# Shaping a nanobody against an acyl carrier protein

The starting design is a nanobody (VHH) of 118 residues, modelled against the acyl carrier protein of the Streptomyces Act minimal polyketide synthase. All structures and changes in binding described here come from computation, and none was checked by experiment.

Target sequence: MAEFGQAELEEIMRQSMGEDEPVDLSAQDTRTFEELGYDSLAVLEVVNRIARTYEVQLPEEELAEVKTPIGLLAFVKERLRAAA

Starting nanobody: QVKLEESGGGLVQAGGSLRLSCAASGSTLSSYDIGWFRQAPGKEREFVADIDSSGDDTYYADSVKGRFTIYRDNYKNTVYLQMNSLKPEDTAVYYCNAFDYSARKNYWGQGTQVTVSS

Predicted starting complex, target first:
């Protein structure tokens, strides 16, 4: 299974929006998905792509509090460790 | 198989600093994502910081951004967590974790207690 990190998340986010420009996150980025132009369906697409690619369960109830891409990254890394 | 040993925890006044160390043996840290997690009494374990296998990408929980820094010394096979501007809510047992994506396996240290008094 390939590594999951900021570059991988950025690529998934870019593909979800169909944008030509790269998603450029910083390690301390506080912007929400909404502030970055991602609506709930775009976020769901990102989440589903991660879940499928990394074979990890990302329950919607637990994701309700995840508002930022960096928060999602941390959540996914924790779920990968828990599933192991 | 990697073994992890945390050190550097202790009692510190609010506003103070501590540096945690996670020393690895049995394998090189460059093969793993390395993370720090913490667990306060009565709470679930929470993510604090992560550094990827290359040492280039770092990630932090919102609650510690700007105050904590994770970094790696591959020569010493050790990952550090520099904790500045400590607050009482940072009080927890801090765990080092190495995650192997290929094997999909965790390795956890035994933890080090950090206590921040007001």

Numbering runs sequentially along each chain, not by an antibody scheme.

The nanobody sits against a target helix bearing L73, K77, L80 and R81. Its D33 forms a salt bridge with K77, and its D50 with K77 and R81. Binder Y59 lies against L73 and K77, while the CDR3 loop covers L80, R81 and the target's N-terminus. Every change below is to the binder.

## Step 1: Y59→G

Problem: What happens when Y59, in CDR2, becomes glycine?

Solution: The change is predicted to destabilize the complex greatly, leaving no reliable pose. The tyrosine rests on target L73 and K77 and hydrogen-bonds to the Q6 backbone. Glycine has no side chain to offer and may also loosen the strand.

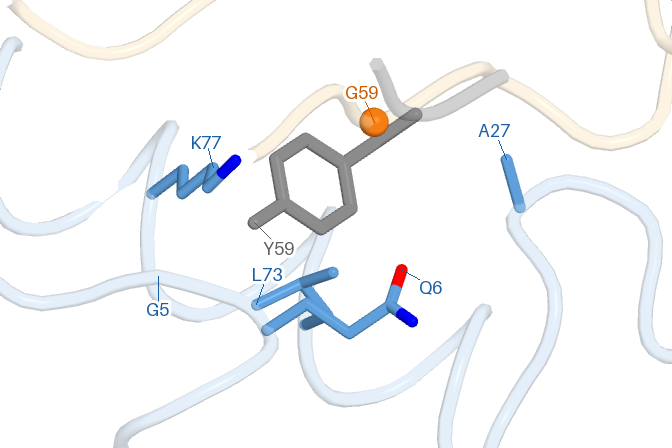
Y59→G, with the old side chain in gray, the new residue in orange and target G5, Q6, A27, L73 and K77 in blue. Throughout, dashed lines are the polar contacts of just the one model drawn; the text follows the consensus of the predictions, so the two can differ.

## Step 2: D33→E, F99→V, Y101→W

Problem: How does the design fare with a longer acid in CDR1 and two resized CDR3 side chains?

Solution: The predicted loss is large, and the binder cannot be placed with confidence. Beforehand, D33 pairs with target K77, F99 covers L80 and R81, and Y101 nestles among the N-terminal residues. Valine may be too small or tryptophan too bulky, but the effects cannot be separated.

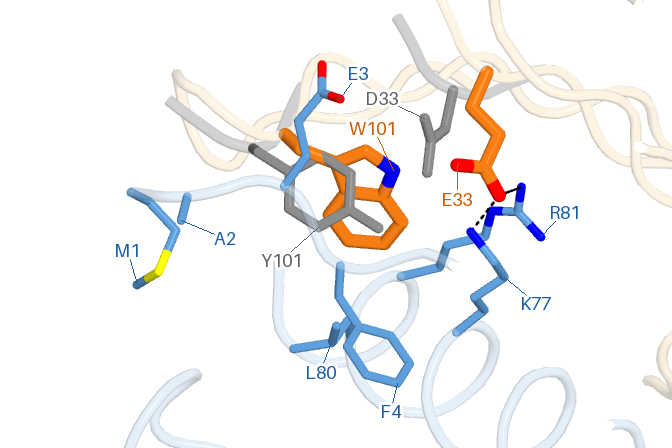
Y101→W and D33→E near target M1 to F4, K77, L80 and R81.

## Step 3: G35→Y, Y59→T, Y101→S

Problem: What if CDR1 gains a ring while CDR2 and CDR3 each lose one?

Solution: Strong destabilization is predicted, with no dependable pose. G35 only grazes target R81, and a tyrosine there could crowd it. Threonine and serine probably cannot cover what Y59 and Y101 do, though no single change can be blamed.

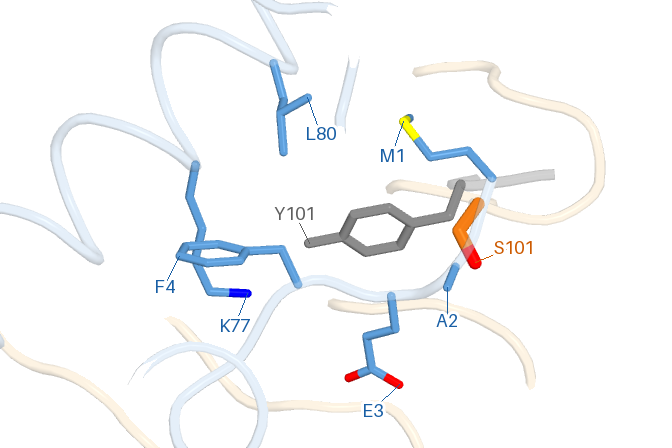
Y101→S, laid onto the earlier pose, near target M1 to F4, K77 and L80.

## Step 4: I34→D

Problem: Does an acid at CDR1 position 34 make a difference?

Solution: Predicted stability is about the same. Either residue merely brushes target R81, so the new charge finds no salt bridge. Binder Y101 loses its hydrogen bond to K77 without evident cost. The starting design is kept.

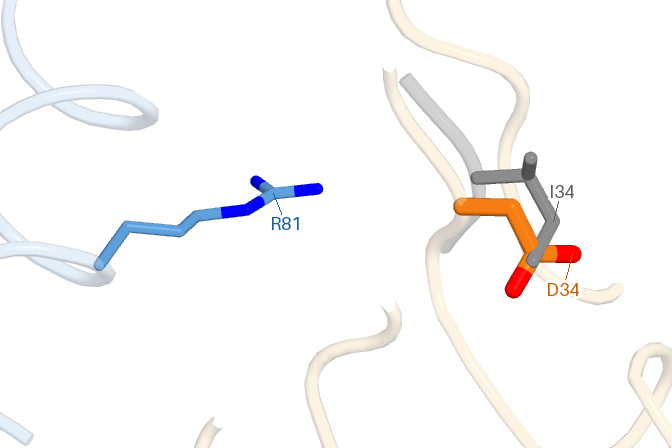
I34→D near target R81.

## Step 5: N97→D

Problem: What follows from swapping this CDR3 amide for an acid?

Solution: Neither a gain nor a loss is predicted, and N97 stays. A hydrogen bond to target R81 becomes a salt bridge. The added attraction may be offset by the cost of stripping water from a charge.

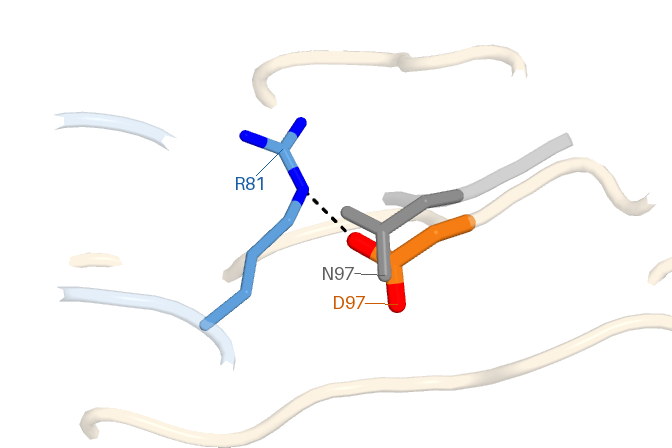
N97→D beside target R81.

## Step 6: F99→I

Problem: How does isoleucine compare with phenylalanine in CDR3?

Solution: A large loss is predicted, and the pose becomes uncertain. F99 lies against target L80 and R81. A flat ring suits both a leucine and the long arginine side chain, so shape and reach probably matter as well as hydrophobicity.

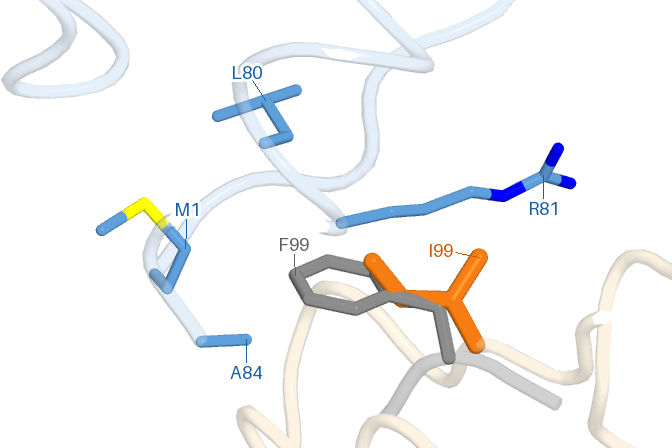
F99→I near target M1, L80, R81 and A84.

## Step 7: D33→S, Y59→Q, S102→A

Problem: What comes of changing one residue in each CDR?

Solution: The complex is predicted to be about as stable, and the changes are not kept. S33 gives up the salt bridge to target K77 but also removes a negative charge near E3. Q59 still touches L73 and K77, without the bond to Q6, and position 102 stays at the fringe of M1. Gains and losses may cancel.

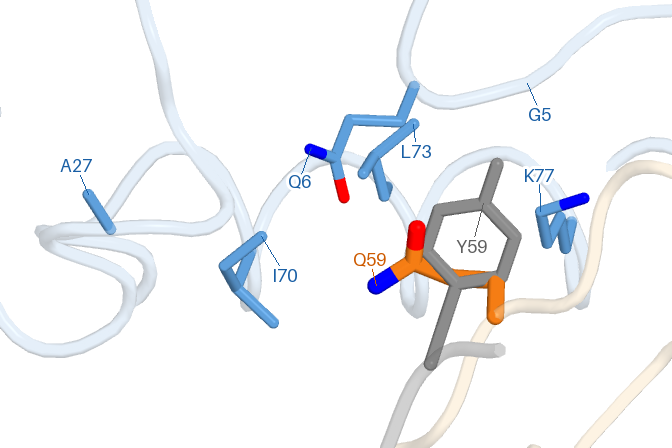
Y59→Q near target G5, Q6, A27, I70, L73 and K77.

## Step 8: R104→F

Problem: What does an aromatic ring do in place of this CDR3 arginine?

Solution: Predicted stability hardly moves, so R104 remains. Arginine forms a salt bridge with target E55 and hydrogen-bonds to the Y54 and E55 backbone. Phenylalanine keeps contact with M1 and settles against A83 and A84, apparently an even trade of polar for nonpolar contacts.

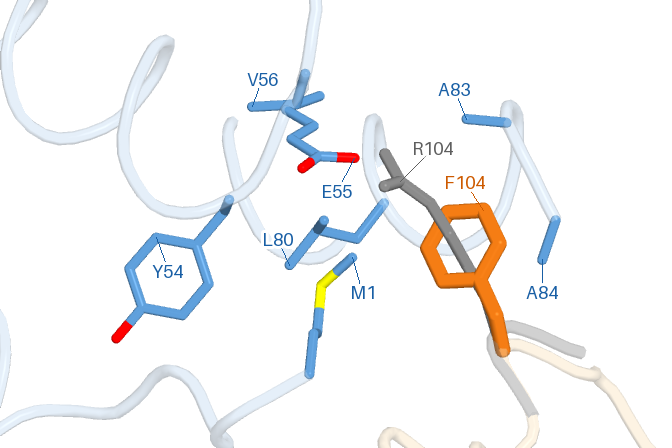
R104→F among target M1, Y54, E55, A83 and A84.

## Step 9: N97→R

Problem: How does arginine fare at CDR3 position 97?

Solution: It is predicted to destabilize the complex sharply, and no trustworthy pose emerges. N97 hydrogen-bonds to target R81. Since asparagine and aspartate both fit, the likely trouble is a long, positive side chain meeting another.

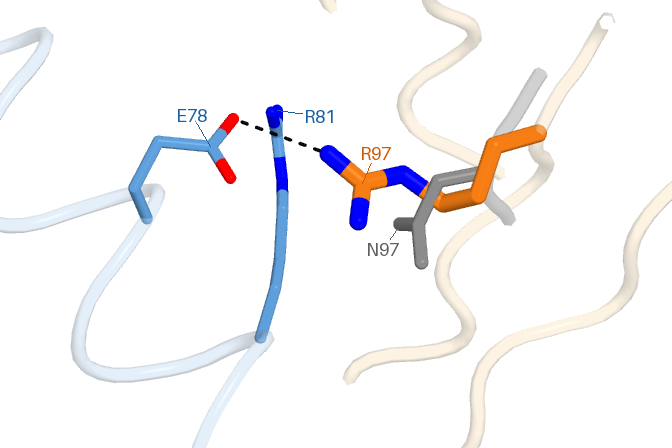
N97→R near target E78 and R81.

## Step 10: S53→T

Problem: Does an extra methyl group in CDR2 matter?

Solution: The prediction is essentially unchanged, and serine is retained. S53 has only glancing contact with target E3, whereas threonine leans on it and forms a hydrogen bond. Such contacts at the edge may be worth little.

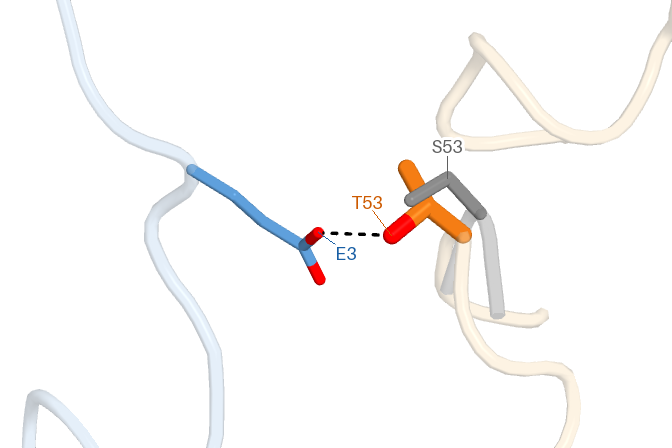
S53→T beside target E3.

## Step 11: D33→E, I34→T, A103→S

Problem: What results from a longer acid and a threonine in CDR1, plus a serine in CDR3?

Solution: The set is predicted to stabilize the complex and becomes the best design so far. D33 pairs only with target K77, while E33 reaches R81 as well. T34 and S103 make no lasting target contact. Binder F47 now meets K77, W108 meets R81 and the S53 backbone bonds to E3, while Y101 lets go of K77. Glutamate's reach is a plausible cause, but it is not tested alone.

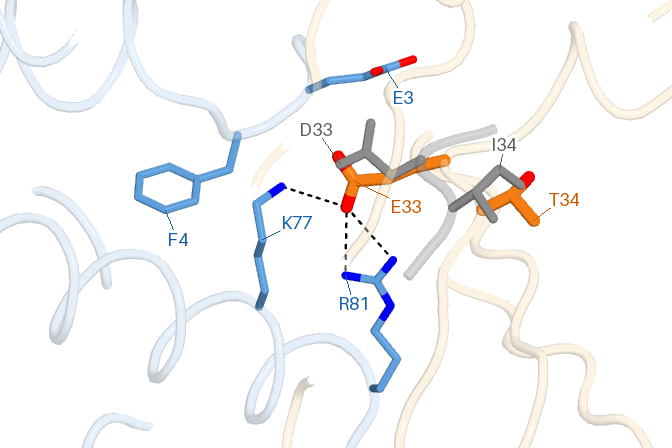
D33→E and I34→T near target E3, F4, K77 and R81.

## Step 12: E33→Y

Problem: Starting from this new design, what does tyrosine do at CDR1 position 33?

Solution: The result is a large predicted loss, with no convincing pose. Tyrosine cannot form the salt bridges to target K77 and R81. Because serine is tolerated in step 7, bulk probably contributes along with the missing charge.

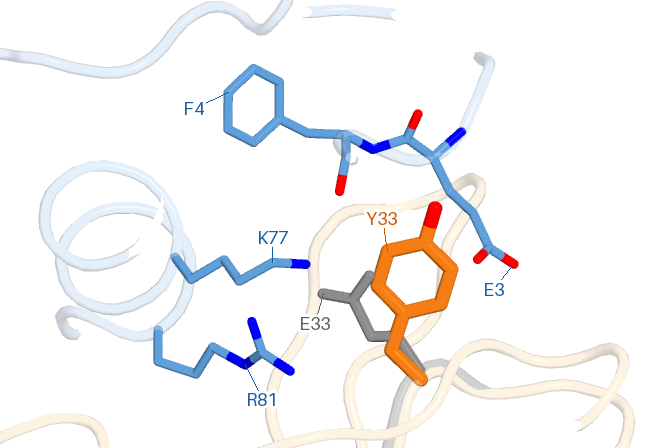
E33→Y, laid onto the earlier pose, near target E3, F4, K77 and R81.

## Step 13: Y59→Q

Problem: What happens when CDR2 position 59 alone becomes glutamine?

Solution: The predicted gain is large, making this the best design so far. Tyrosine touches target G5, Q6, L73 and K77 and bonds to the Q6 backbone, whereas glutamine keeps only G5 and L73. Binder F37 moves from E78 to K77, and N106 reaches A84. The contacts do not clearly explain the gain, though a slimmer side chain may let the surfaces settle. The same change appears in the neutral step 7, so its surroundings seem to matter.

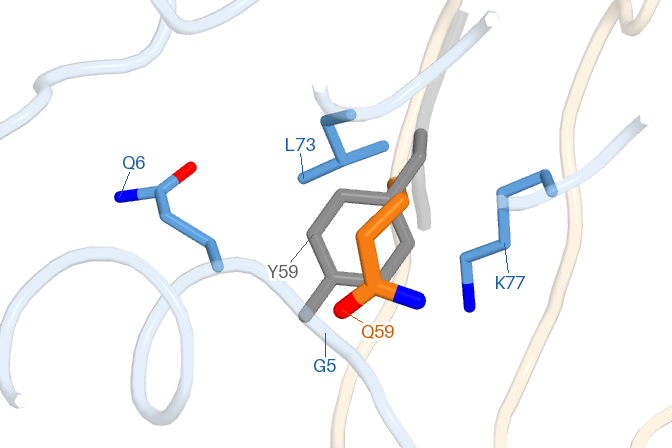
Y59→Q near target G5, Q6, L73 and K77.

## Step 14: Y101→H

Problem: How does a smaller, more polar ring do in CDR3?

Solution: Histidine is predicted to destabilize the complex markedly. Y101 contacts target M1, E3, F4 and L80 and hydrogen-bonds to the F4 backbone. H101 holds on to E3 alone, probably because it is too short to fill this largely nonpolar niche.

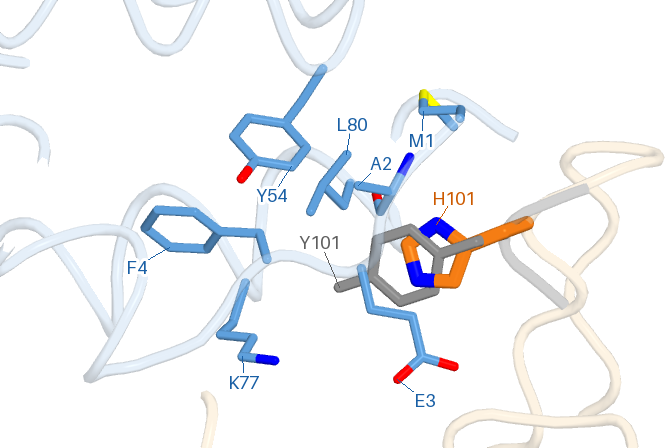
Y101→H near target M1 to F4, Y54, K77 and L80.

## Step 15: D50→E, Y101→H, R104→Y

Problem: What if that histidine comes with a longer CDR2 acid and a tyrosine at 104?

Solution: The outcome is a large predicted loss and an unresolved pose. The changes disturb D50's pairing with target K77, Y101's niche and R104's bonds to the Y54 and E55 backbone. Histidine is costly by itself, so little can be concluded about the other two.

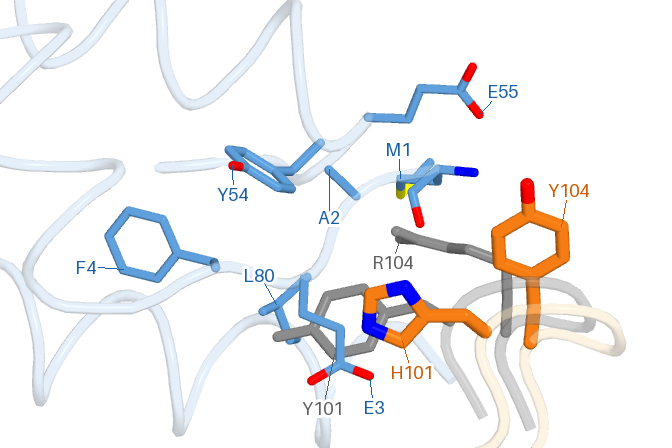
R104→Y and Y101→H, laid onto the earlier pose, near target M1 to F4, Y54, E55 and L80.

## Step 16: S31→E, E33→S, Q59→Y

Problem: What is the effect of moving the CDR1 acid to position 31 and restoring Y59?

Solution: Substantial destabilization is predicted. Position 31 stays clear of the target, and S33 replaces the salt bridges to K77 and R81 with hydrogen bonds to R81. Y59 regains Q6 and K77, but binder F37 loses K77 and R45 loses its salt bridge to E78. Undoing step 13 probably accounts for some of the loss.

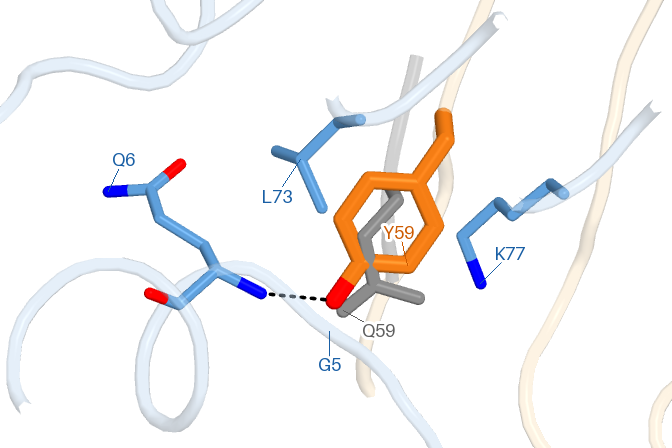
Q59→Y near target G5, Q6, L73 and K77.

## Step 17: D52→V, F99→Y, N106→D

Problem: What happens when an acid leaves CDR2 while CDR3 gains a hydroxyl and an acid?

Solution: A large loss is predicted, with the binder's placement in doubt. Removing D52 should ease repulsion from target E3. However, F99 against L80 and R81, or N106 against R81 and A84, may not tolerate greater polarity. The cause is not isolated.

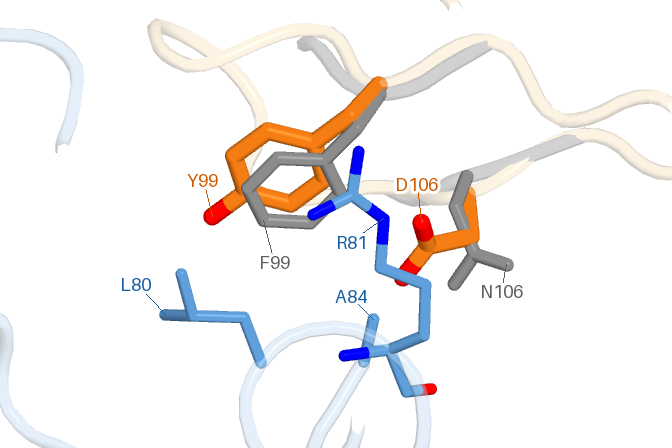
F99→Y and N106→D, laid onto the earlier pose, near target L80, R81 and A84.

## Step 18: Y101→R

Problem: How does arginine perform at CDR3 position 101?

Solution: It is predicted to destabilize the complex severely, and no credible pose is found. Although target E3 is close, arginine probably cannot match the ring's fit against M1, F4 and L80, and it brings positive charge near K77.

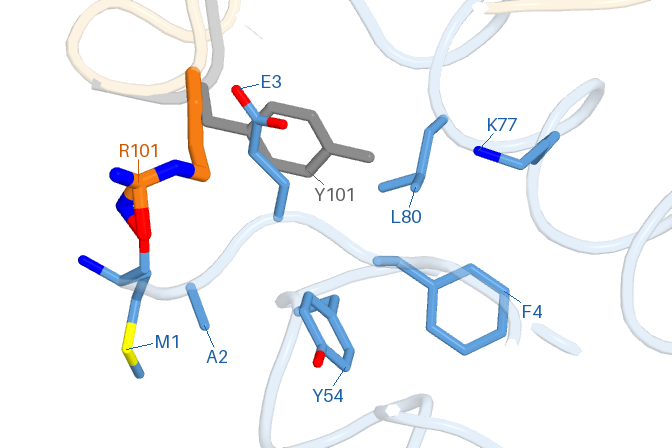
Y101→R near target M1 to F4, Y54, K77 and L80.

## The final design

The best design overall comes from step 13 and carries D33→E, I34→T, Y59→Q and A103→S. Its modelled interface is confident, with a large predicted gain over the start.

Final nanobody: QVKLEESGGGLVQAGGSLRLSCAASGSTLSSYETGWFRQAPGKEREFVADIDSSGDDTQYADSVKGRFTIYRDNYKNTVYLQMNSLKPEDTAVYYCNAFDYSSRKNYWGQGTQVTVSS

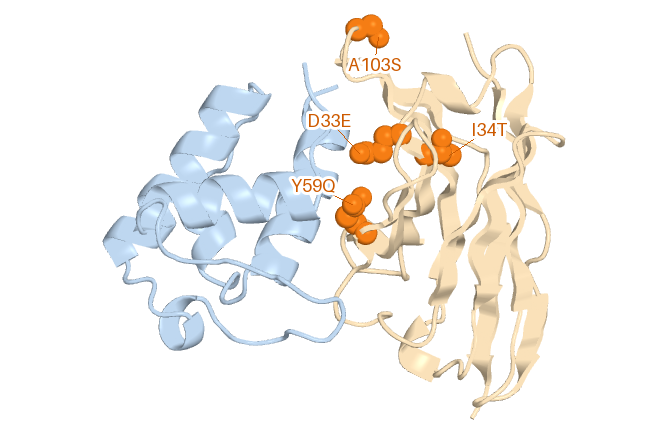
The final complex, with the target in pale blue, the binder in pale orange and the changed side chains as orange spheres.

## What this target wants

The predictions favor acids and aromatic rings around target K77 and R81. Binder E33 pairs with both and D50 with K77, while framework F37, F47 and W108 lie against these long side chains. Position 97 suits a short amide or acid.

In CDR3, they favor phenylalanine at 99, over target L80 and R81, and tyrosine at 101, between L80 and the N-terminus. At 59, beside target G5 and L73, glutamine is preferred in the final setting. Positions 34, 53 and 104 tolerate the single changes tried.

They disfavor tyrosine at 33, glycine at 59, arginine at 97, isoleucine at 99, and histidine or arginine at 101. An extra hydrogen bond or salt bridge does not by itself guarantee a predicted gain.